Researcher: The target is a DUF1127 domain-containing protein from Paracoccaceae: MRERLQSVFARWRSLKEIEALSERDLSDIGLSRAEVIDFVQMPVDSPRRLAAMAEIFGLTEAELRAEHEAYLDLLRNCGHCGARRACSETLAHADQARPADCGFCPNAAEYAARAALKAQAAR

The starting design is a 66-residue minibinder: QSEKTRAEIEKARKSLEEMIEEAKEASPEAVIILESARHRFMKNPIKPSTFLRKLRRLIRIFFRRQ

This is the structural model for those sequences.
């Protein structure tokens, strides 16, 4: 209970400080206010969940990170995911999971598409 | 002039890598922010010292522990 309240308060404080940054400050860094807020608000385990789900489809974390903007899109989708219970249940038995079991995942179609391209390149 | 600019960009790149390695131990959010900033800076490296100064200022938000 207390740990949850401290996490919420720390996140709220960070958001206030981000809102105080000028548009020029953000422009000079090359980031938008919206994407910094997204990174602050996403669950801390989102990168781990993303990598584990992609492995079910045969993709490595290194492959996902190779195209940075595409990786951020996947991460953003995972961070806003409303199916975290289904994700956790699948990842608890990831060795036995199949792509067809992952329909709940907002990135499933993208993982499948990339896996198909990877399989074609291997020929 | 051109050589000085390249040296400043390389110095900024090295500082970024050091910041990322430090952040890996403390703040996953900071790592994501730093990696994104690095990616975009390296595509269009303008004002390396201003970029670093403001990026450090932003990242301090994530290292303020109570």
């Amino acid at each position: 209970m207390r740990e949850r309240l401290q996490s919420v308060f720390a996140r709220w404080r960070s958001l206030k400080e981000i809102e105080a940054l000028s548009e020029r400050d953000l422009s000079d860094i090359g980031l938008s206010r919206a994407e910094v807020i997204d990174f602050v608000q996403m669950p801390v385990d989102s990168p781990r969940r993303l990598a584990a789900m992609a492995e079910i489809f045969g993709l490595t974390e290194a492959e996902l990170r190779a195209e940075h903007e595409a990786y951020l899109d996947l991460l953003r989708n995972c961070g806003h995911c409303g199916a975290r219970r289904a994700c956790s249940e699948t990842l608890a038995h990831a060795d036995q999971a199949r792509p067809a079991d992952c329909g709940f995942c907002p990135n499933a179609a993208e993982y499948a598409a990339r896996a198909a391209l990877k399989a074609q390149a291997a020929r | 002039q051109s050589e000085k600019t390249r040296a400043e960009i390389e110095k900024a790149r090295k500082s970024l890598e050091e910041m990322i390695e430090e952040a890996k131990e403390a703040s996953p959010e900071a790592v994501i922010i730093l990696e994104s900033a690095r990616h975009r800076f390296m595509k269009n490296p303008i004002k390396p010292s201003t970029f670093l100064r403001k990026l450090r200022r932003l990242i301090r938000i994530f290292f303020r522990r109570q």

How does it sit?

Modeller: It uses two helices. On binder helix 2, I32 and I33 lie against the target's F39, S36 hydrogen-bonds to target H68, and R40 pairs with target E35 and E69. On helix 3, F51 and L58 cover target I29, while K54, R57 and R64 meet target acids. All structures and outcomes here are computed, and none is confirmed by experiment. Each step is compared with the template, the best design so far.

Researcher: What does I61->L do on helix 3?

Modeller: Predicted affinity is about the same, so the template stays. Isoleucine rests on the target's S14 and E17, leucine on E17 alone. The exact branching seems unimportant here.

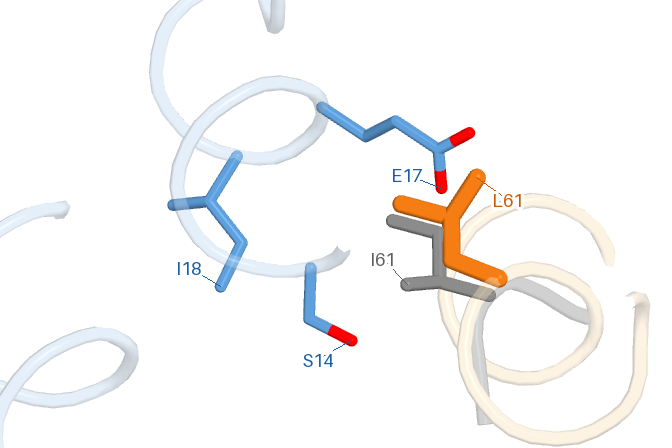
I61->L beside target S14, E17 and I18, with the old side chain gray, the new one orange and target residues blue. In every panel, a dashed line is a polar contact in that particular model; a bond that most other predictions lack is treated as absent in the text.

Researcher: And P28->A/L55->P/R57->E/L58->K?

Modeller: Predicted affinity falls sharply, and the swaps are dropped. No reliable pose emerges. Proline may break helix 3, lysine puts a charge where leucine covered target I29, and glutamate replaces a partner of target D25. No single swap can be blamed.

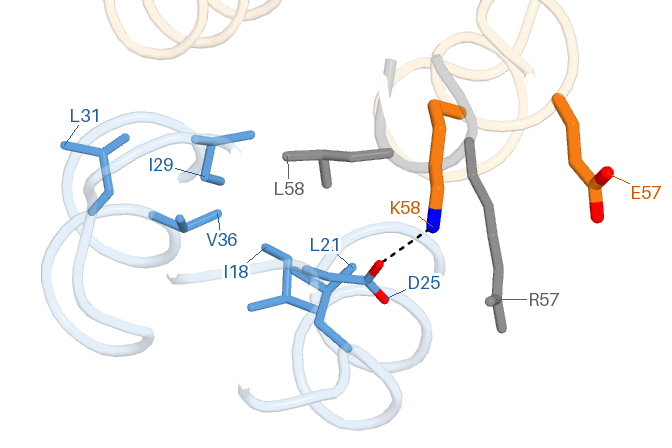
L58->K and R57->E near target L21, D25 and I29.

Researcher: What about I33->T on helix 2?

Modeller: It is predicted to bind more tightly and becomes the template. Isoleucine presses on target F39, whereas threonine only grazes F39 and L31. Meanwhile binder S36 gains contact with F39, and binder L55 with target I29. A smaller side chain may let the helices settle closer.

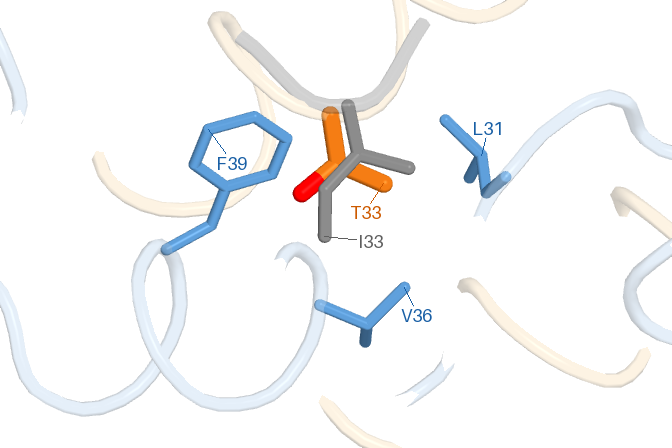
I33->T with target L31, V36 and F39.

Researcher: Suppose we reverse a charge with K54->E?

Modeller: Predicted affinity hardly moves, and lysine stays. Its salt bridges to target D25 and D28 give way to an acid near both. Those bridges may be worth little, or new packing elsewhere, such as binder F62 on target I18, may compensate.

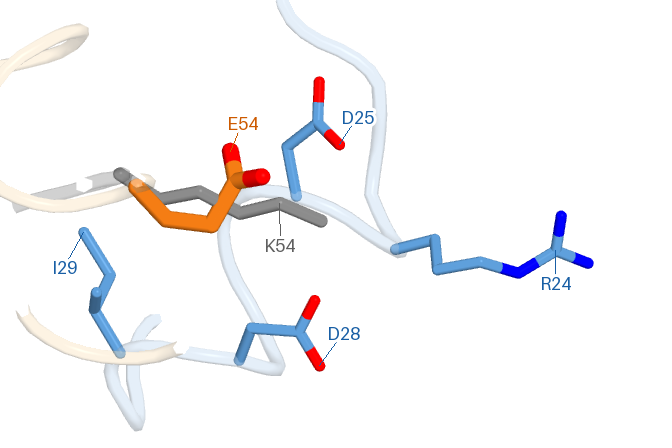
K54->E near target D25 and D28.

Researcher: One turn along, R57->S?

Modeller: The calculation shows no real preference, so the template holds. Arginine only brushes target D25 in this template, and serine makes no lasting contact, so there is probably little to lose.

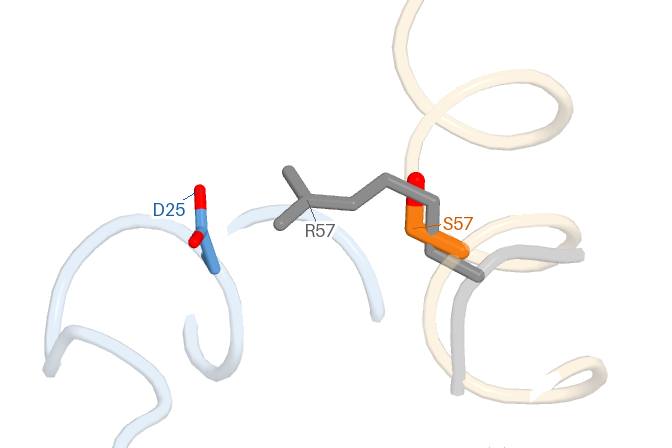
R57->S beside target D25.

Researcher: How does A37->E fare on helix 2?

Modeller: It is a large predicted loss and is discarded. Alanine lightly touches target I29 and L31, and with glutamate the complex has no dependable pose. A longer, charged side chain probably cannot fit against those hydrophobic residues.

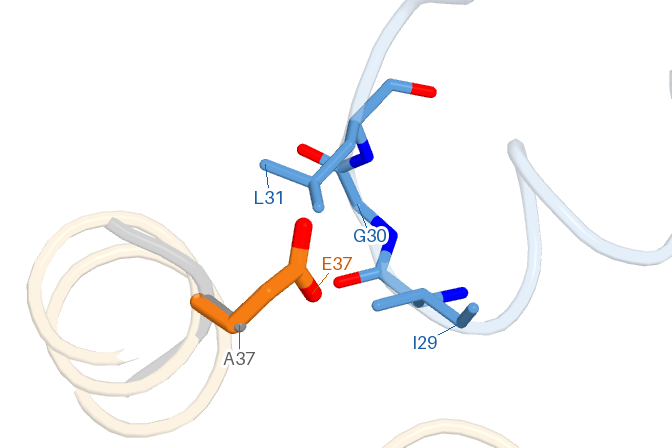
A37->E laid onto the earlier design's pose, with target I29, G30 and L31.

Researcher: Next door, S36->L?

Modeller: The calculation strongly disfavors it, so serine stays. Leucine reaches the target's L31, E35, F39 and L72, but gives up serine's hydrogen bond to H68. Wider contact apparently cannot make up for the lost bond or the added bulk.

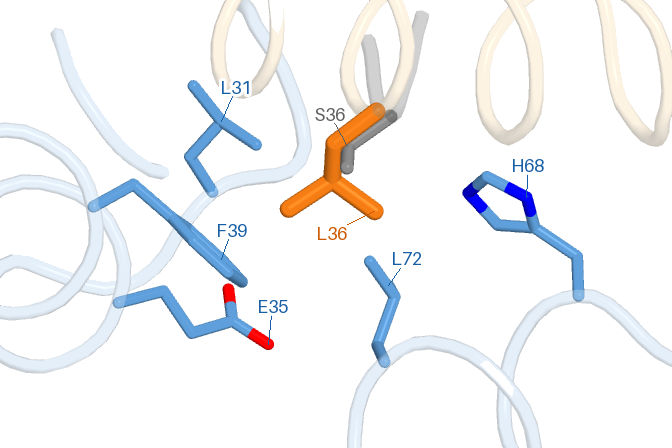
S36->L among target L31, E35, F39, H68 and L72.

Researcher: What happens with L58->N on helix 3?

Modeller: Predicted affinity is much lower, and leucine is kept. Asparagine leaves target I29 for L21 and D25, hydrogen-bonding to the latter. The pose shifts, and binder S36 and R40 lose their hydrogen bonds to target H68 and G30. Leucine's hydrophobic contact seems to position the whole binder.

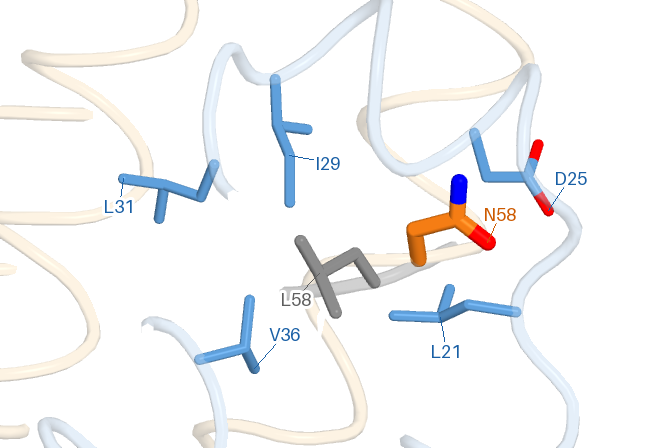
L58->N with target L21, D25 and I29.

Researcher: And E29->K/K54->H/R57->K/I61->S together?

Modeller: That design is predicted to bind far more weakly and is set aside. Binder K29 gains hydrogen bonds to the backbone of target V40 and M42. H54 trades two salt bridges for a hydrogen bond to target D28, K57 pairs with target D25, and S61 loses most of isoleucine's packing on target S14 and E17. That lost packing is a plausible cause, but no swap is isolated.

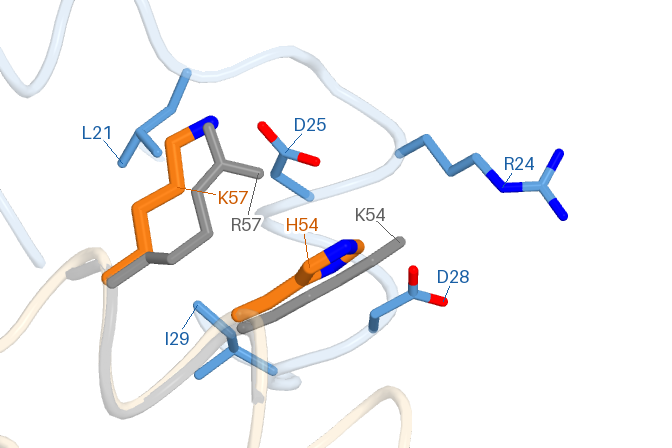
K54->H and R57->K near target D25, D28 and I29.

Researcher: What does H39->D do on helix 2?

Modeller: Predicted affinity is essentially level, and the template stands. Aspartate lies against target H68 as histidine does, though it brings a like charge near target E69. A new salt bridge from binder K47 to target D28 may help offset that.

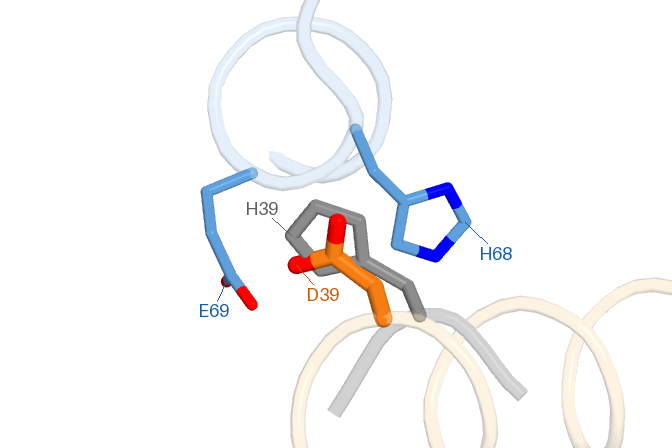
H39->D beside target H68 and E69.

Researcher: How about L55->H on helix 3?

Modeller: Predicted affinity falls steeply, so leucine remains. Leucine rests on target I29, while histidine finds no stable partner. A polar ring probably suits this hydrophobic spot poorly, and may also disturb the binder's own packing.

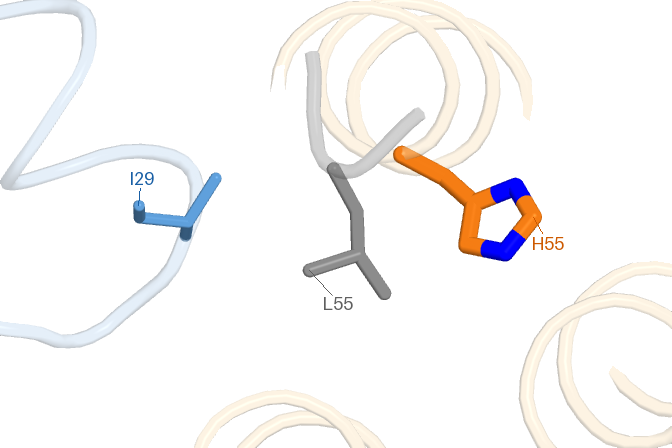
L55->H beside target I29.

Researcher: And R40->I?

Modeller: It is predicted to bind more weakly and is not kept. Arginine hydrogen-bonds to the backbone of target G30 and forms salt bridges with target E35 and E69. Isoleucine merely leans on G30 and L31, which seems a poor substitute for that polar network.

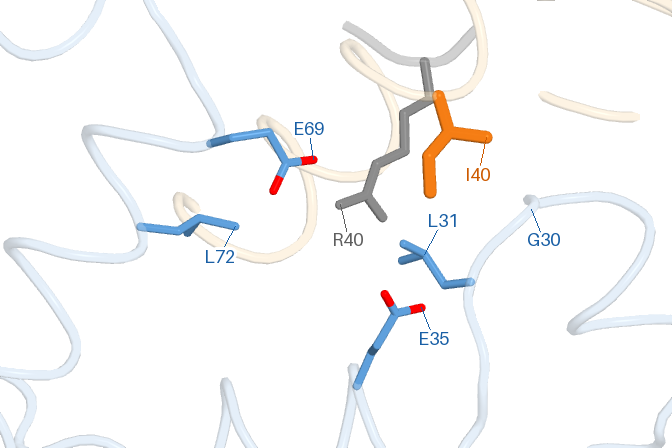
R40->I with target G30, L31, E35 and E69.

Researcher: Back at position 57, R57->Q?

Modeller: There is no appreciable predicted change, so arginine stays. Like serine, glutamine lets go of the faint contact with target D25, which again suggests a tolerant position.

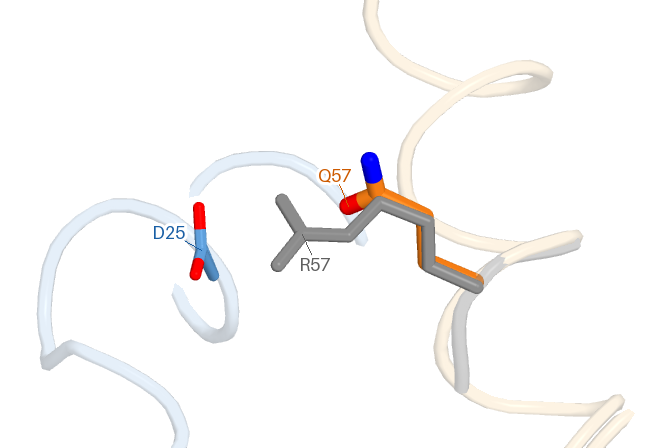
R57->Q beside target D25.

Researcher: What comes of E25->L/E29->K/R64->K/R65->M?

Modeller: Predicted affinity rises, and all four enter the template. Binder E29 hardly reaches the target, whereas K29 packs against target V40 and V44 and hydrogen-bonds to the backbone of V40 and M42. Binder M65 lies on target S14 and V40, where arginine touched A10. K64 keeps the salt bridge to target E17, and position 25 has no steady contact either way. The new contacts at 29 and 65 may explain the gain, but E29->K also belongs to the earlier group that fared badly, so credit stays with the set.

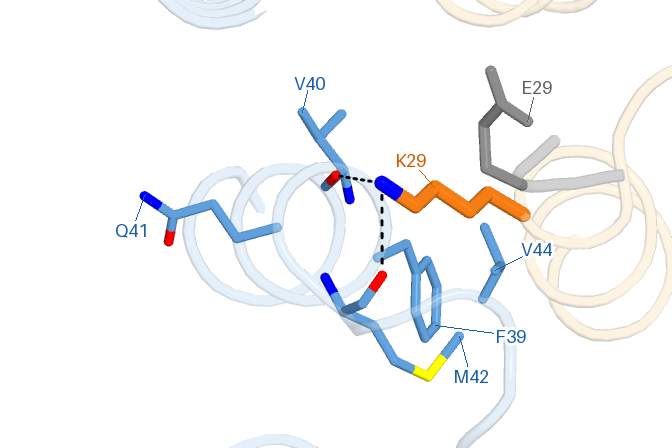
E29->K near target V40, M42 and V44.

Researcher: What about S36->T?

Modeller: It is a predicted gain and becomes the template. Threonine keeps serine's hydrogen bond to target H68 and its contact with F39, and adds L31 and L72. Binder I32 also picks up target Y71 and L72. Set beside leucine, this suggests room for one extra methyl group with the hydroxyl retained.

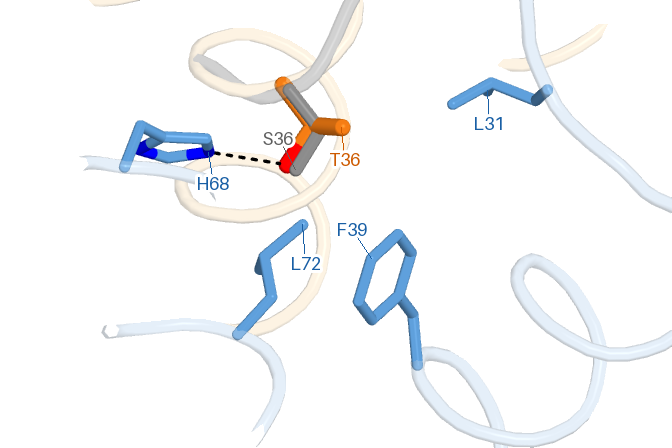
S36->T among target L31, F39, H68 and L72.

Researcher: And H39->N?

Modeller: Predicted affinity is about unchanged, and histidine is retained. It packs against target H68 and E69, while asparagine only skims H68. As with aspartate, the ring appears dispensable.

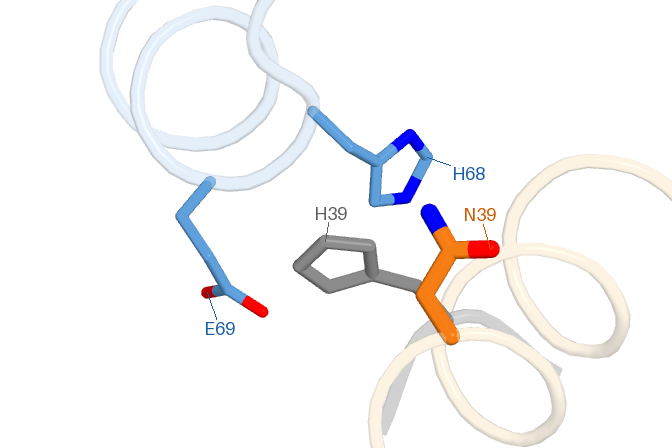
H39->N beside target H68 and E69.

Researcher: Does T33->V matter?

Modeller: The calculation rates the two about equally, so threonine stays. Both touch target F39 and are similar in shape. The earlier gain over isoleucine therefore probably reflects size more than the hydroxyl.

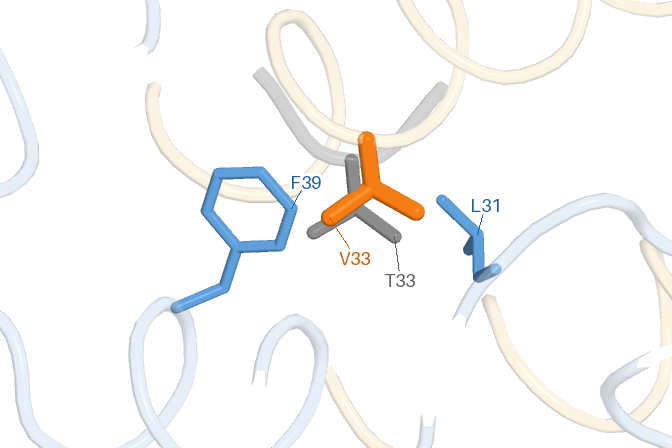
T33->V with target L31 and F39.

Researcher: And K29->H?

Modeller: Predicted affinity holds steady, leaving the template as it is. Histidine, like lysine, hydrogen-bonds to the backbone of target V40. It also bonds to M42's backbone and trades contact with V44 for F39. A hydrogen-bond donor may matter more here than a full positive charge.

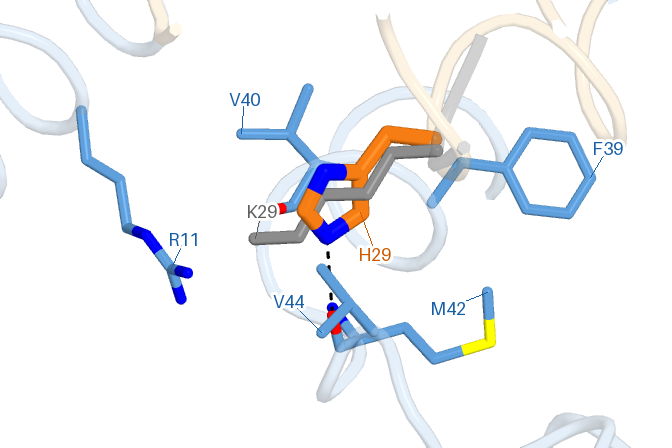
K29->H near target F39, V40, M42 and V44.

Researcher: Which design is best overall?

Modeller: The one carrying E25->L/E29->K/I33->T/S36->T/R64->K/R65->M. Its predicted affinity is far higher than the starting design's, and its interface is modelled with confidence.

Its sequence is: QSEKTRAEIEKARKSLEEMIEEAKLASPKAVITLETARHRFMKNPIKPSTFLRKLRRLIRIFFKMQ

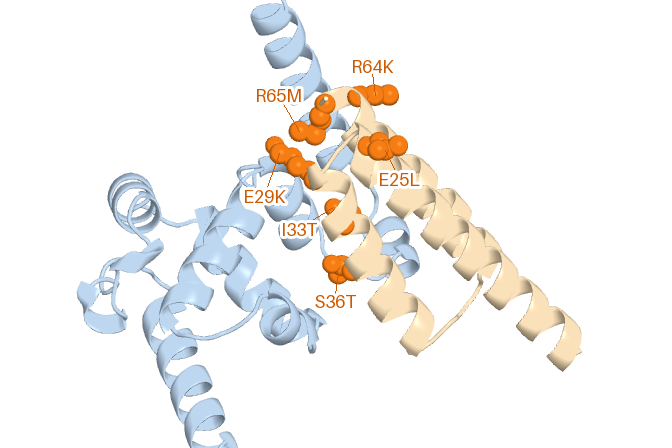
The whole final complex, with the target pale blue, the binder pale orange and side chains that differ from the start as orange spheres.

Researcher: So what does this target want from a binder?

Modeller: The predictions favor hydrophobic cover for the target's I29, with leucines at binder positions 55 and 58. Binder I32 and F62 flank target F39, though neither is varied here. Along helix 2, the calculation favors a compact threonine or valine at 33, threonine at 36 to bond with target H68, alanine at 37, and arginine at 40 for target G30, E35 and E69. Lysine or histidine at 29 can reach the target backbone around V40, and methionine at 65 belongs to a favored set.

Binder positions 39, 54 and 57 tolerate the single swaps tried, even where an acid faces acids, and 61 accepts leucine. The predictions argue against polar replacements at 55 and 58, a long charged side chain at 37, a bulky hydrophobic one at 36, and giving up the polar network at 40.